Biochemist: An arginine stands out at this site, projecting from a target helix toward a cluster of binder glutamates. The target is an MPN domain-containing protein from Bacillota, possibly just one domain of it: MVHPRELFKEALRRSAASVICLHNHPSGDPAPSHEDIEVTKRLIECGHILGMEVLDHIIIGDRKFSSLKEQGYI

The starting design is an 82-residue minibinder: MTLEEAVRFLLAALAEALPGDRDVRFGEIEVTPRPDGTVHIEAELERADGEPPLIVFMDDLKLDDEPVPVEEGPDYVRYRLN

A model of the two together, with the target as the first chain:
């Protein structure tokens, strides 16, 4: 699971304007959990404050994926 | 999955996120192994001249290949993809 502090620490250190997150669900089911959605919303809020755009959060399952942006959660 | 497969999957996802920016190239890829056998990957994608880089965070991946690293650090291994 991506941690906001670690993500923005590295993004700022590298002077990035944009970030994208991916993580794997070992179950093979790419459906986002409630926690996945809430963390992503917090990342987006932090990014707006810091001048960084969180482009998407992709959840990888068994040969398939879910995009939180495409599904309308962000 | 191999590291190259993960990168190709990422590039397919990025095509929708960065419309009109086709000159995305990999700079550095850092792989940090976790105790549970998964890896965390941080990658910097270089963009067209003058554009700030895009940072990619991938977590909870299980890689089955062993590409040749360009640098080894205390908590990470760095790769360069061709």
């Amino acid at each position: 699971m991506v941690h906001p502090r670690e993500l923005f620490k590295e993004a700022l250190r590298r002077s990035a304007a944009s970030v994208i997150c991916l993580h794997n669900h070992p179950s093979g089911d790419p459906a986002p959990s409630h926690e996945d959605i809430e963390v992503t919303k917090r990342l987006i809020e932090c990014g707006h404050i810091l001048g960084m755009e969180v482009l998407d959060h992709i959840i990888i399952g068994d040969r398939k994926f879910s995009s939180l942006k495409e599904q309308g959660y962000i | 999955m191999t590291l190259e497969e993960a990168v190709r999957f990422l590039l397919a996802a990025l095509a929708e996120a960065l419309p009109g920016d086709r000159d995305v190239r990999f700079g550095e890829i850092e792989v940090t192994p976790r105790p549970d056998g998964t890896v965390h990957i941080e990658a910097e994608l270089e963009r067209a001249d003058g554009e700030p880089p895009l940072i990619v965070f991938m977590d909870d991946l299980k890689l089955d290949d062993e590409p040749v690293p360009v640098e080894e650090g205390p908590d990470y291994v760095r790769y360069r993809l061709n």

How do they fit together?

Structural biologist: Every structure and binding effect here is computed rather than measured. That arginine, target R14, forms salt bridges with binder E30, E42 and E44. The binder's third strand, L54 to D60, pairs backbone to backbone with the target strand running from S18 to N24. Alongside, the binder's first helix covers a hydrophobic patch that includes target I20, L22, I58, I60 and F65.

Biochemist: Call the best design so far the baseline. Does A17L/I55A undermine what it does well?

Structural biologist: No, the mutant is predicted to keep pace, so the baseline stays. On the helix, L17 reaches target I20 and D56, where alanine had no stable contact. On the third strand, A55 loses isoleucine's packing against target R14 and A16 but keeps the backbone hydrogen bonds. The swaps may offset each other, or both may matter little.

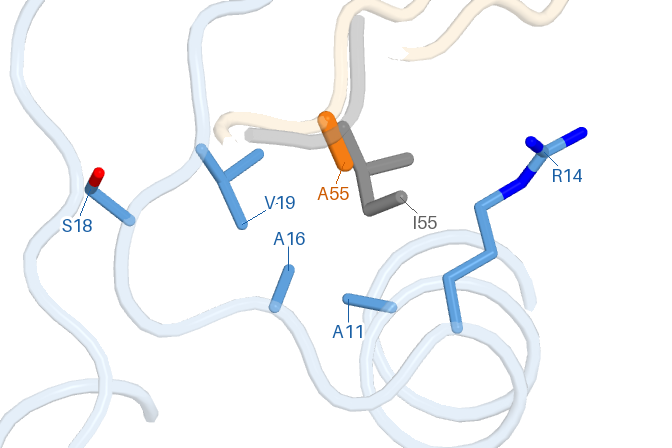
Binder I55A, with the old side chain gray, the new one orange, and target residues including R14 and A16 blue. Dashes in these pictures mark polar contacts in a single prediction; the description keeps to bonds found in a majority of the models.

Biochemist: Is the design a worse binder after D59H/D60Y?

Structural biologist: Yes, it is expected to bind worse, and both swaps are dropped. These aspartates end the third strand, hydrogen bonding to the backbone of target M1 and using their own backbones to hold target N24. The mutant cannot be placed reliably, so its contacts are unknown. Bulky rings may suit this end poorly.

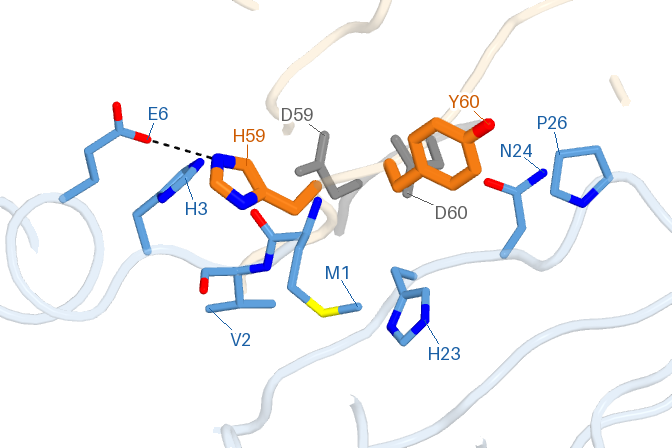
Binder D59H/D60Y with target M1, H3, H23 and N24.

Biochemist: How should L18I/L54A rank against the baseline?

Structural biologist: Level with it in predicted binding, so neither swap is kept. In the loop after the helix, L18 rests on target L55, whereas I18 only grazes it and I20. On the strand, A54 still meets target S18 and I20 but loses V19. Somewhat thinner packing seems tolerable here.

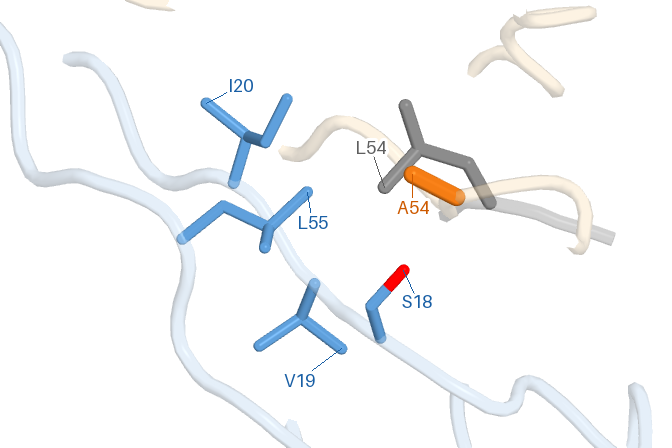
Binder L54A with target S18, V19, I20 and L55.

Biochemist: Should L14A count as a gain-of-binding mutant?

Structural biologist: Yes, it gains predicted binding and becomes the baseline. Binder L14 lies against target I20, which the alanine hardly reaches. However, binder A17 now settles onto I20 and F57 picks up target V19, while binder L10 eases off target L22. I infer that removing bulk lets the helix seat more comfortably.

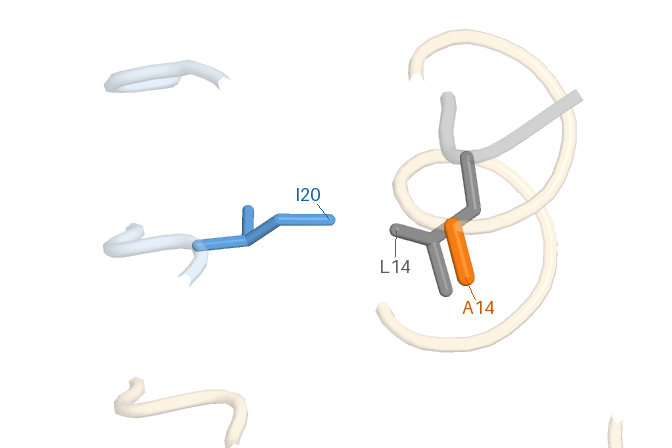
Binder L14A beside target I20.

Biochemist: Would E42R/V56R be a gain or a loss?

Structural biologist: A large predicted loss, so it is discarded. E42, on the second strand, bridges to target R14 despite lying near the like-charged E10, and V56 covers target I20. No trustworthy arrangement emerges for the mutant. R42 could repel R14, and R56 could force a charge into hydrophobic packing, but their effects cannot be separated.

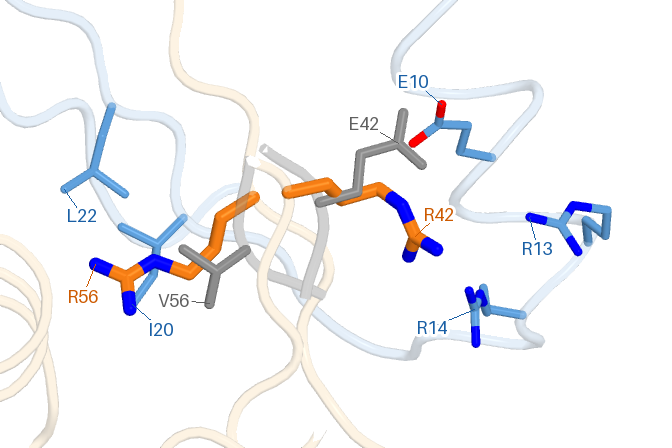
Binder E42R/V56R with target E10, R14, I20 and L22.

Biochemist: Is A13L/D60Q affinity-enhancing, affinity-reducing or neutral?

Structural biologist: Affinity-reducing, by prediction, and the baseline holds. Binder A13 sits against target L22. Leucine adds target I58, but binder A17 loses target I20 and L55, and binder L18 also leaves L55. Meanwhile Q60 keeps the hydrogen bond to target M1 and loses the one to N24. A wedged helix or a loosened strand end could be responsible.

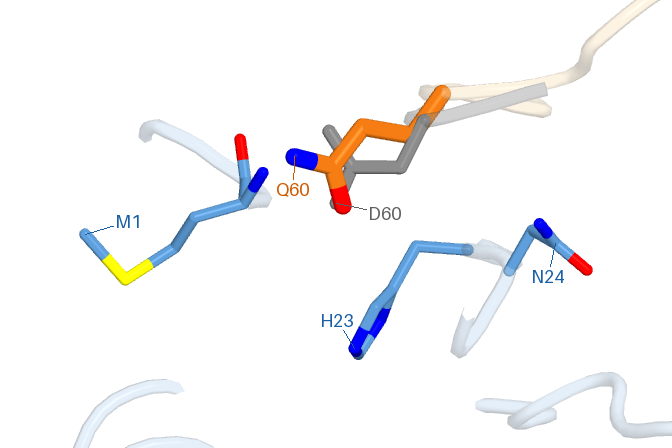
Binder D60Q with target M1, H23 and N24.

Biochemist: Does A13G/E44D undermine the baseline?

Structural biologist: Yes, predicted binding falls sharply, and the mutant is set aside. G13 gives up target L22 and only brushes I58, while binder A17 and L18 again lose target L55. On the second strand, the shorter D44 preserves the salt bridge to target R14. That makes me suspect the glycine, which removes a packing methyl and tends to destabilize helices, though it is not tested alone.

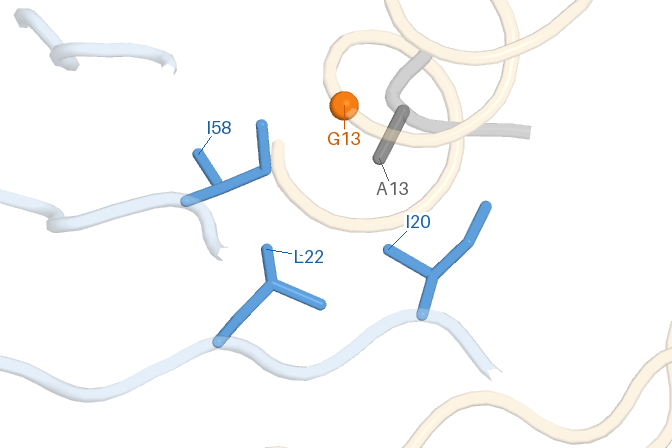
Binder A13G with target I20, L22 and I58.

Biochemist: Does L10F make a worse binder?

Structural biologist: Yes, modelled binding is worse, so leucine stays. L10 on the helix only skims target L22, and phenylalanine makes fuller contact. Binder A13 gains target I58 and E16 gains F65, while L18 loses target L55. The ring may shift the helix, but the contacts do not clearly explain the decline.

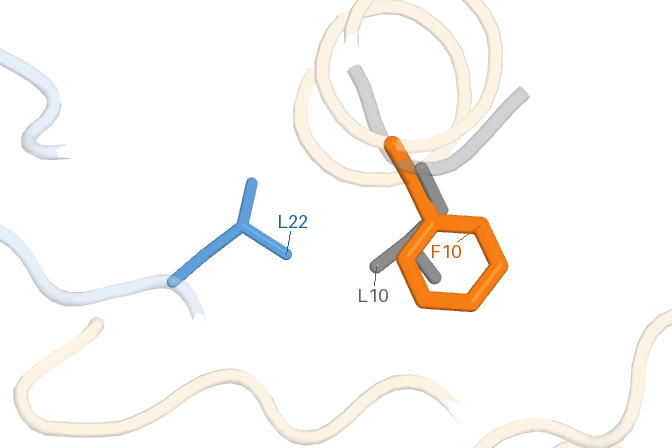
Binder L10F beside target L22.

Biochemist: Where does I55M rank?

Structural biologist: Level with the baseline in the predictions, so it is not adopted. Methionine covers target R14 and A16 as isoleucine does, with the same backbone bonds to S18 and I20. Binder E42 loses its salt bridge to R14 at no evident cost, perhaps because neighbouring glutamates still pair with that arginine.

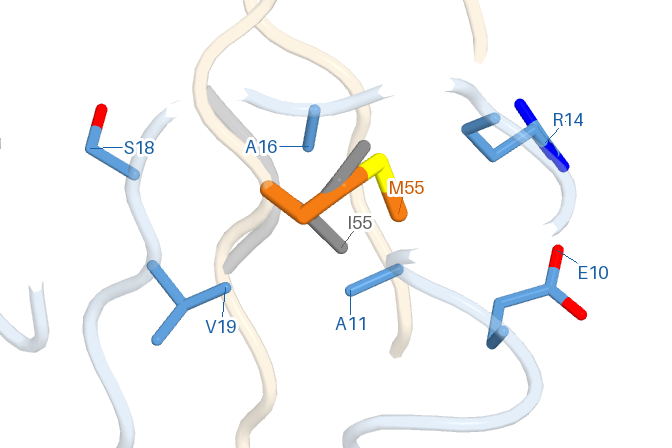
Binder I55M with target R14, A16 and S18.

Biochemist: Is F9Y/E16R a gain-of-binding mutant?

Structural biologist: Yes, computed binding improves, and both helix swaps enter the baseline. Y9 lies on target I60 and F65 just as phenylalanine does. E16 has no lasting contact in the previous baseline, whereas R16 leans on target F65 and forms a salt bridge with E70. Arginine offers a long stem for packing and a positive tip for the acid, so it is the likelier contributor, although the swaps come together.

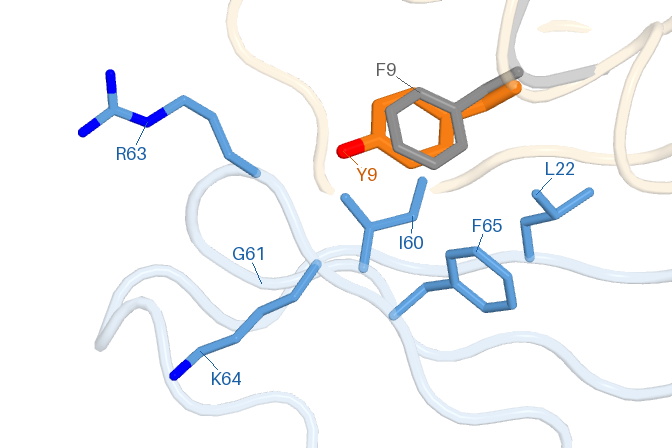
Binder F9Y with target residues including I60 and F65.

Biochemist: Would E30V/F57Y bring a gain or a loss?

Structural biologist: A predicted loss, so neither is retained. V30, on the first strand, forfeits the salt bridge to target R14. F57 nestles among target L7, E10, A11, V19 and C21, between helix and strand. Tyrosine keeps the strand pairing and hydrogen bonds to the L7 backbone, but packs only against L7. Its hydroxyl may fit this largely nonpolar pocket poorly, and the lost charge may also matter.

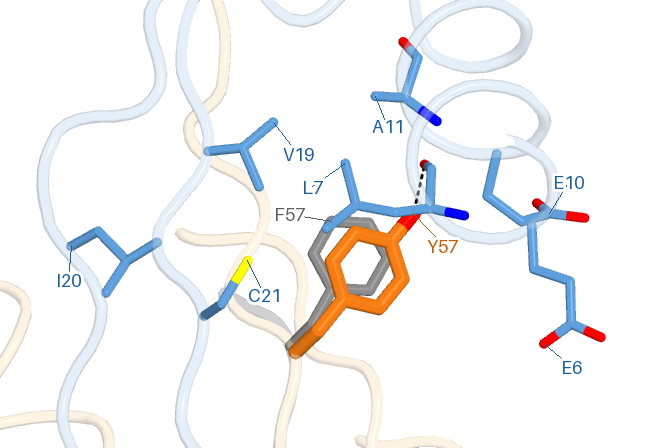
Binder F57Y with target L7, E10, A11, V19 and C21.

Biochemist: How would you categorise A13I/R47A?

Structural biologist: Strongly affinity-reducing in the predictions, and it is rejected. Loop position 47 has no steady hold on the target either way. I13 keeps target L22 and adds I58, yet binder A17 once more loses target L55. A branched, bulkier side chain may disturb how the helix sits, though losing R47 could affect the binder's own fold.

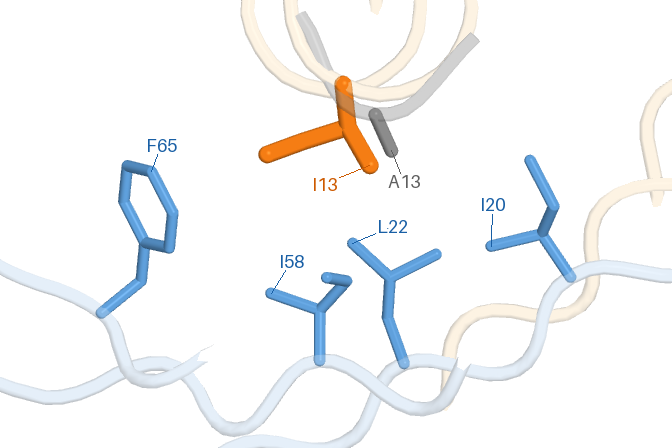
Binder A13I with target I20, L22, I58 and F65.

Biochemist: Does L11R/P53T undermine what the baseline does well?

Structural biologist: No, it is predicted to build on it, and becomes the new baseline. Helix position 11 makes no stable target contact before or after. In the loop entering the third strand, P53 has a backbone bond to target A17. T53 keeps that, adds one to S18 and touches A16. Further along, binder M58 gains target I60 and D60 gains H23. The strand may pair more fully, but neither swap is isolated.

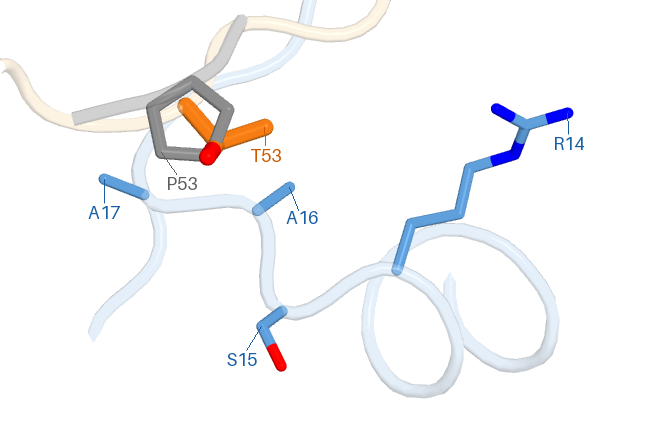
Binder P53T with target R14, S15, A16 and A17.

Biochemist: Is binding worse after V31I/T53P?

Structural biologist: Yes, it is computed to be worse, so threonine stays. Neither residue at first-strand position 31 engages the target. The restored proline keeps target A16 and the backbone bonds to A17 and S18, so the S18 bond does not require threonine. Binder F57 loses target C21, but the contacts otherwise explain little.

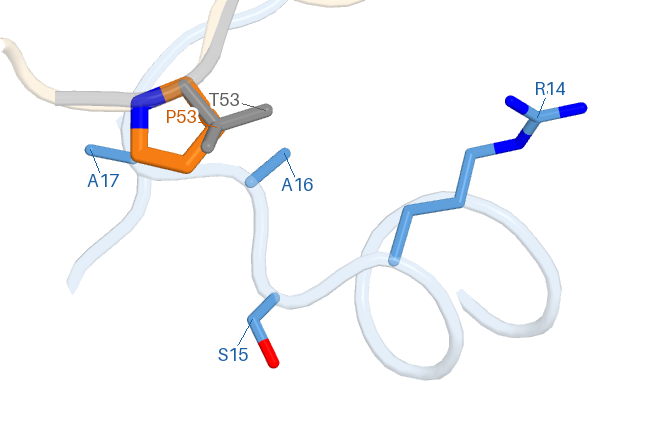
Binder T53P with target S15, A16 and A17.

Biochemist: How does I55V/K62V rank?

Structural biologist: Level in predicted binding, leaving the baseline unchanged. V55 preserves the packing on target R14 and A16 and the strand pairing, while loop position 62 forms no persistent contact in either form. Binder M58 loses target I60 and D60 loses H23, which suggests those contacts are dispensable.

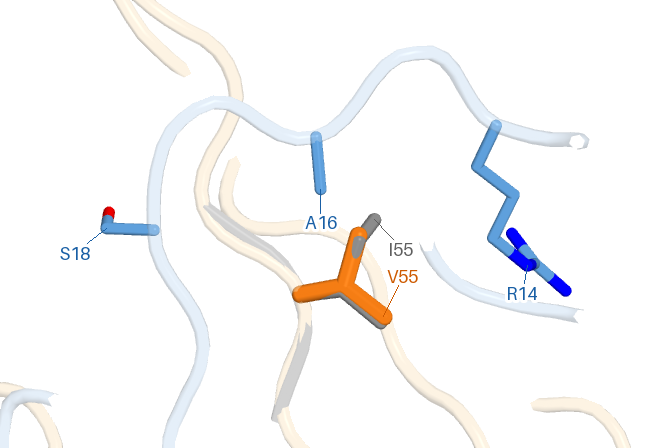
Binder I55V with target R14, A16 and S18.

Biochemist: Should V7R/T53P be considered a gain-of-binding mutant?

Structural biologist: No, it loses predicted binding and is not kept. Helix position 7 has no steady target partner as valine or arginine. P53 retains threonine's contacts and adds target S15, and binder P52 gains target A17, but F57 again loses target C21 and M58 loses I60. Both proline reversions fare worse, hinting that its rigid ring subtly alters the strand, although each carries another swap.

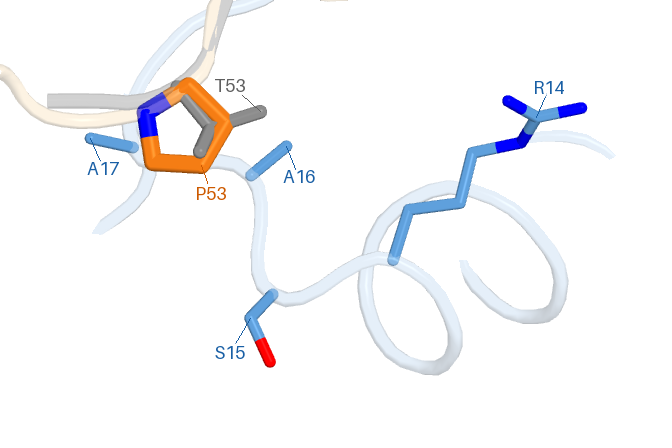
Binder T53P with target R14, S15, A16 and A17.

Biochemist: Which design comes out best overall?

Structural biologist: The one carrying F9Y/L11R/L14A/E16R/P53T. It is predicted to bind far better than the start, with a confidently modelled interface: MTLEEAVRYLRAAAARALPGDRDVRFGEIEVTPRPDGTVHIEAELERADGEPTLIVFMDDLKLDDEPVPVEEGPDYVRYRLN

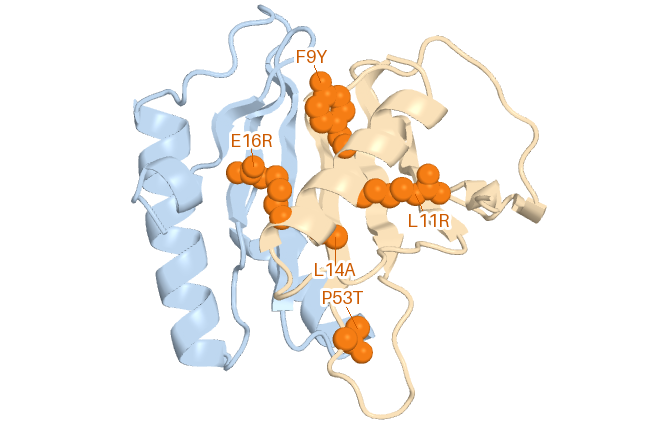
The whole final complex, with the target pale blue, the binder pale orange, and side chains that differ from the start as orange spheres.

Biochemist: So what does this target want from a binder?

Structural biologist: The predictions favor backbone pairing from binder T53 to D60 along target A17 to N24. That stretch carries phenylalanine at 57 for the pocket by target L7 and V19, hydrophobic residues at 56 and 58 over target I20 and L22, and aspartates at 59 and 60. Threonine appears preferable to proline at 53. Position 55 is forgiving, probably because its backbone does much of the work.

On the binder helix, they favor an aromatic residue at 9 against target I60, leucine over phenylalanine at 10, and alanine at 13 and 14, where close fit seems to matter more than bulk. Around that core they favor complementary charges, with binder R16 facing target E70 and binder E30 and E42 facing target R14.

The swaps to avoid, judging from paired changes, are glycine or bulky residues at 13, arginines at 42 and 56, tyrosine at 57, and rings at 59 and 60.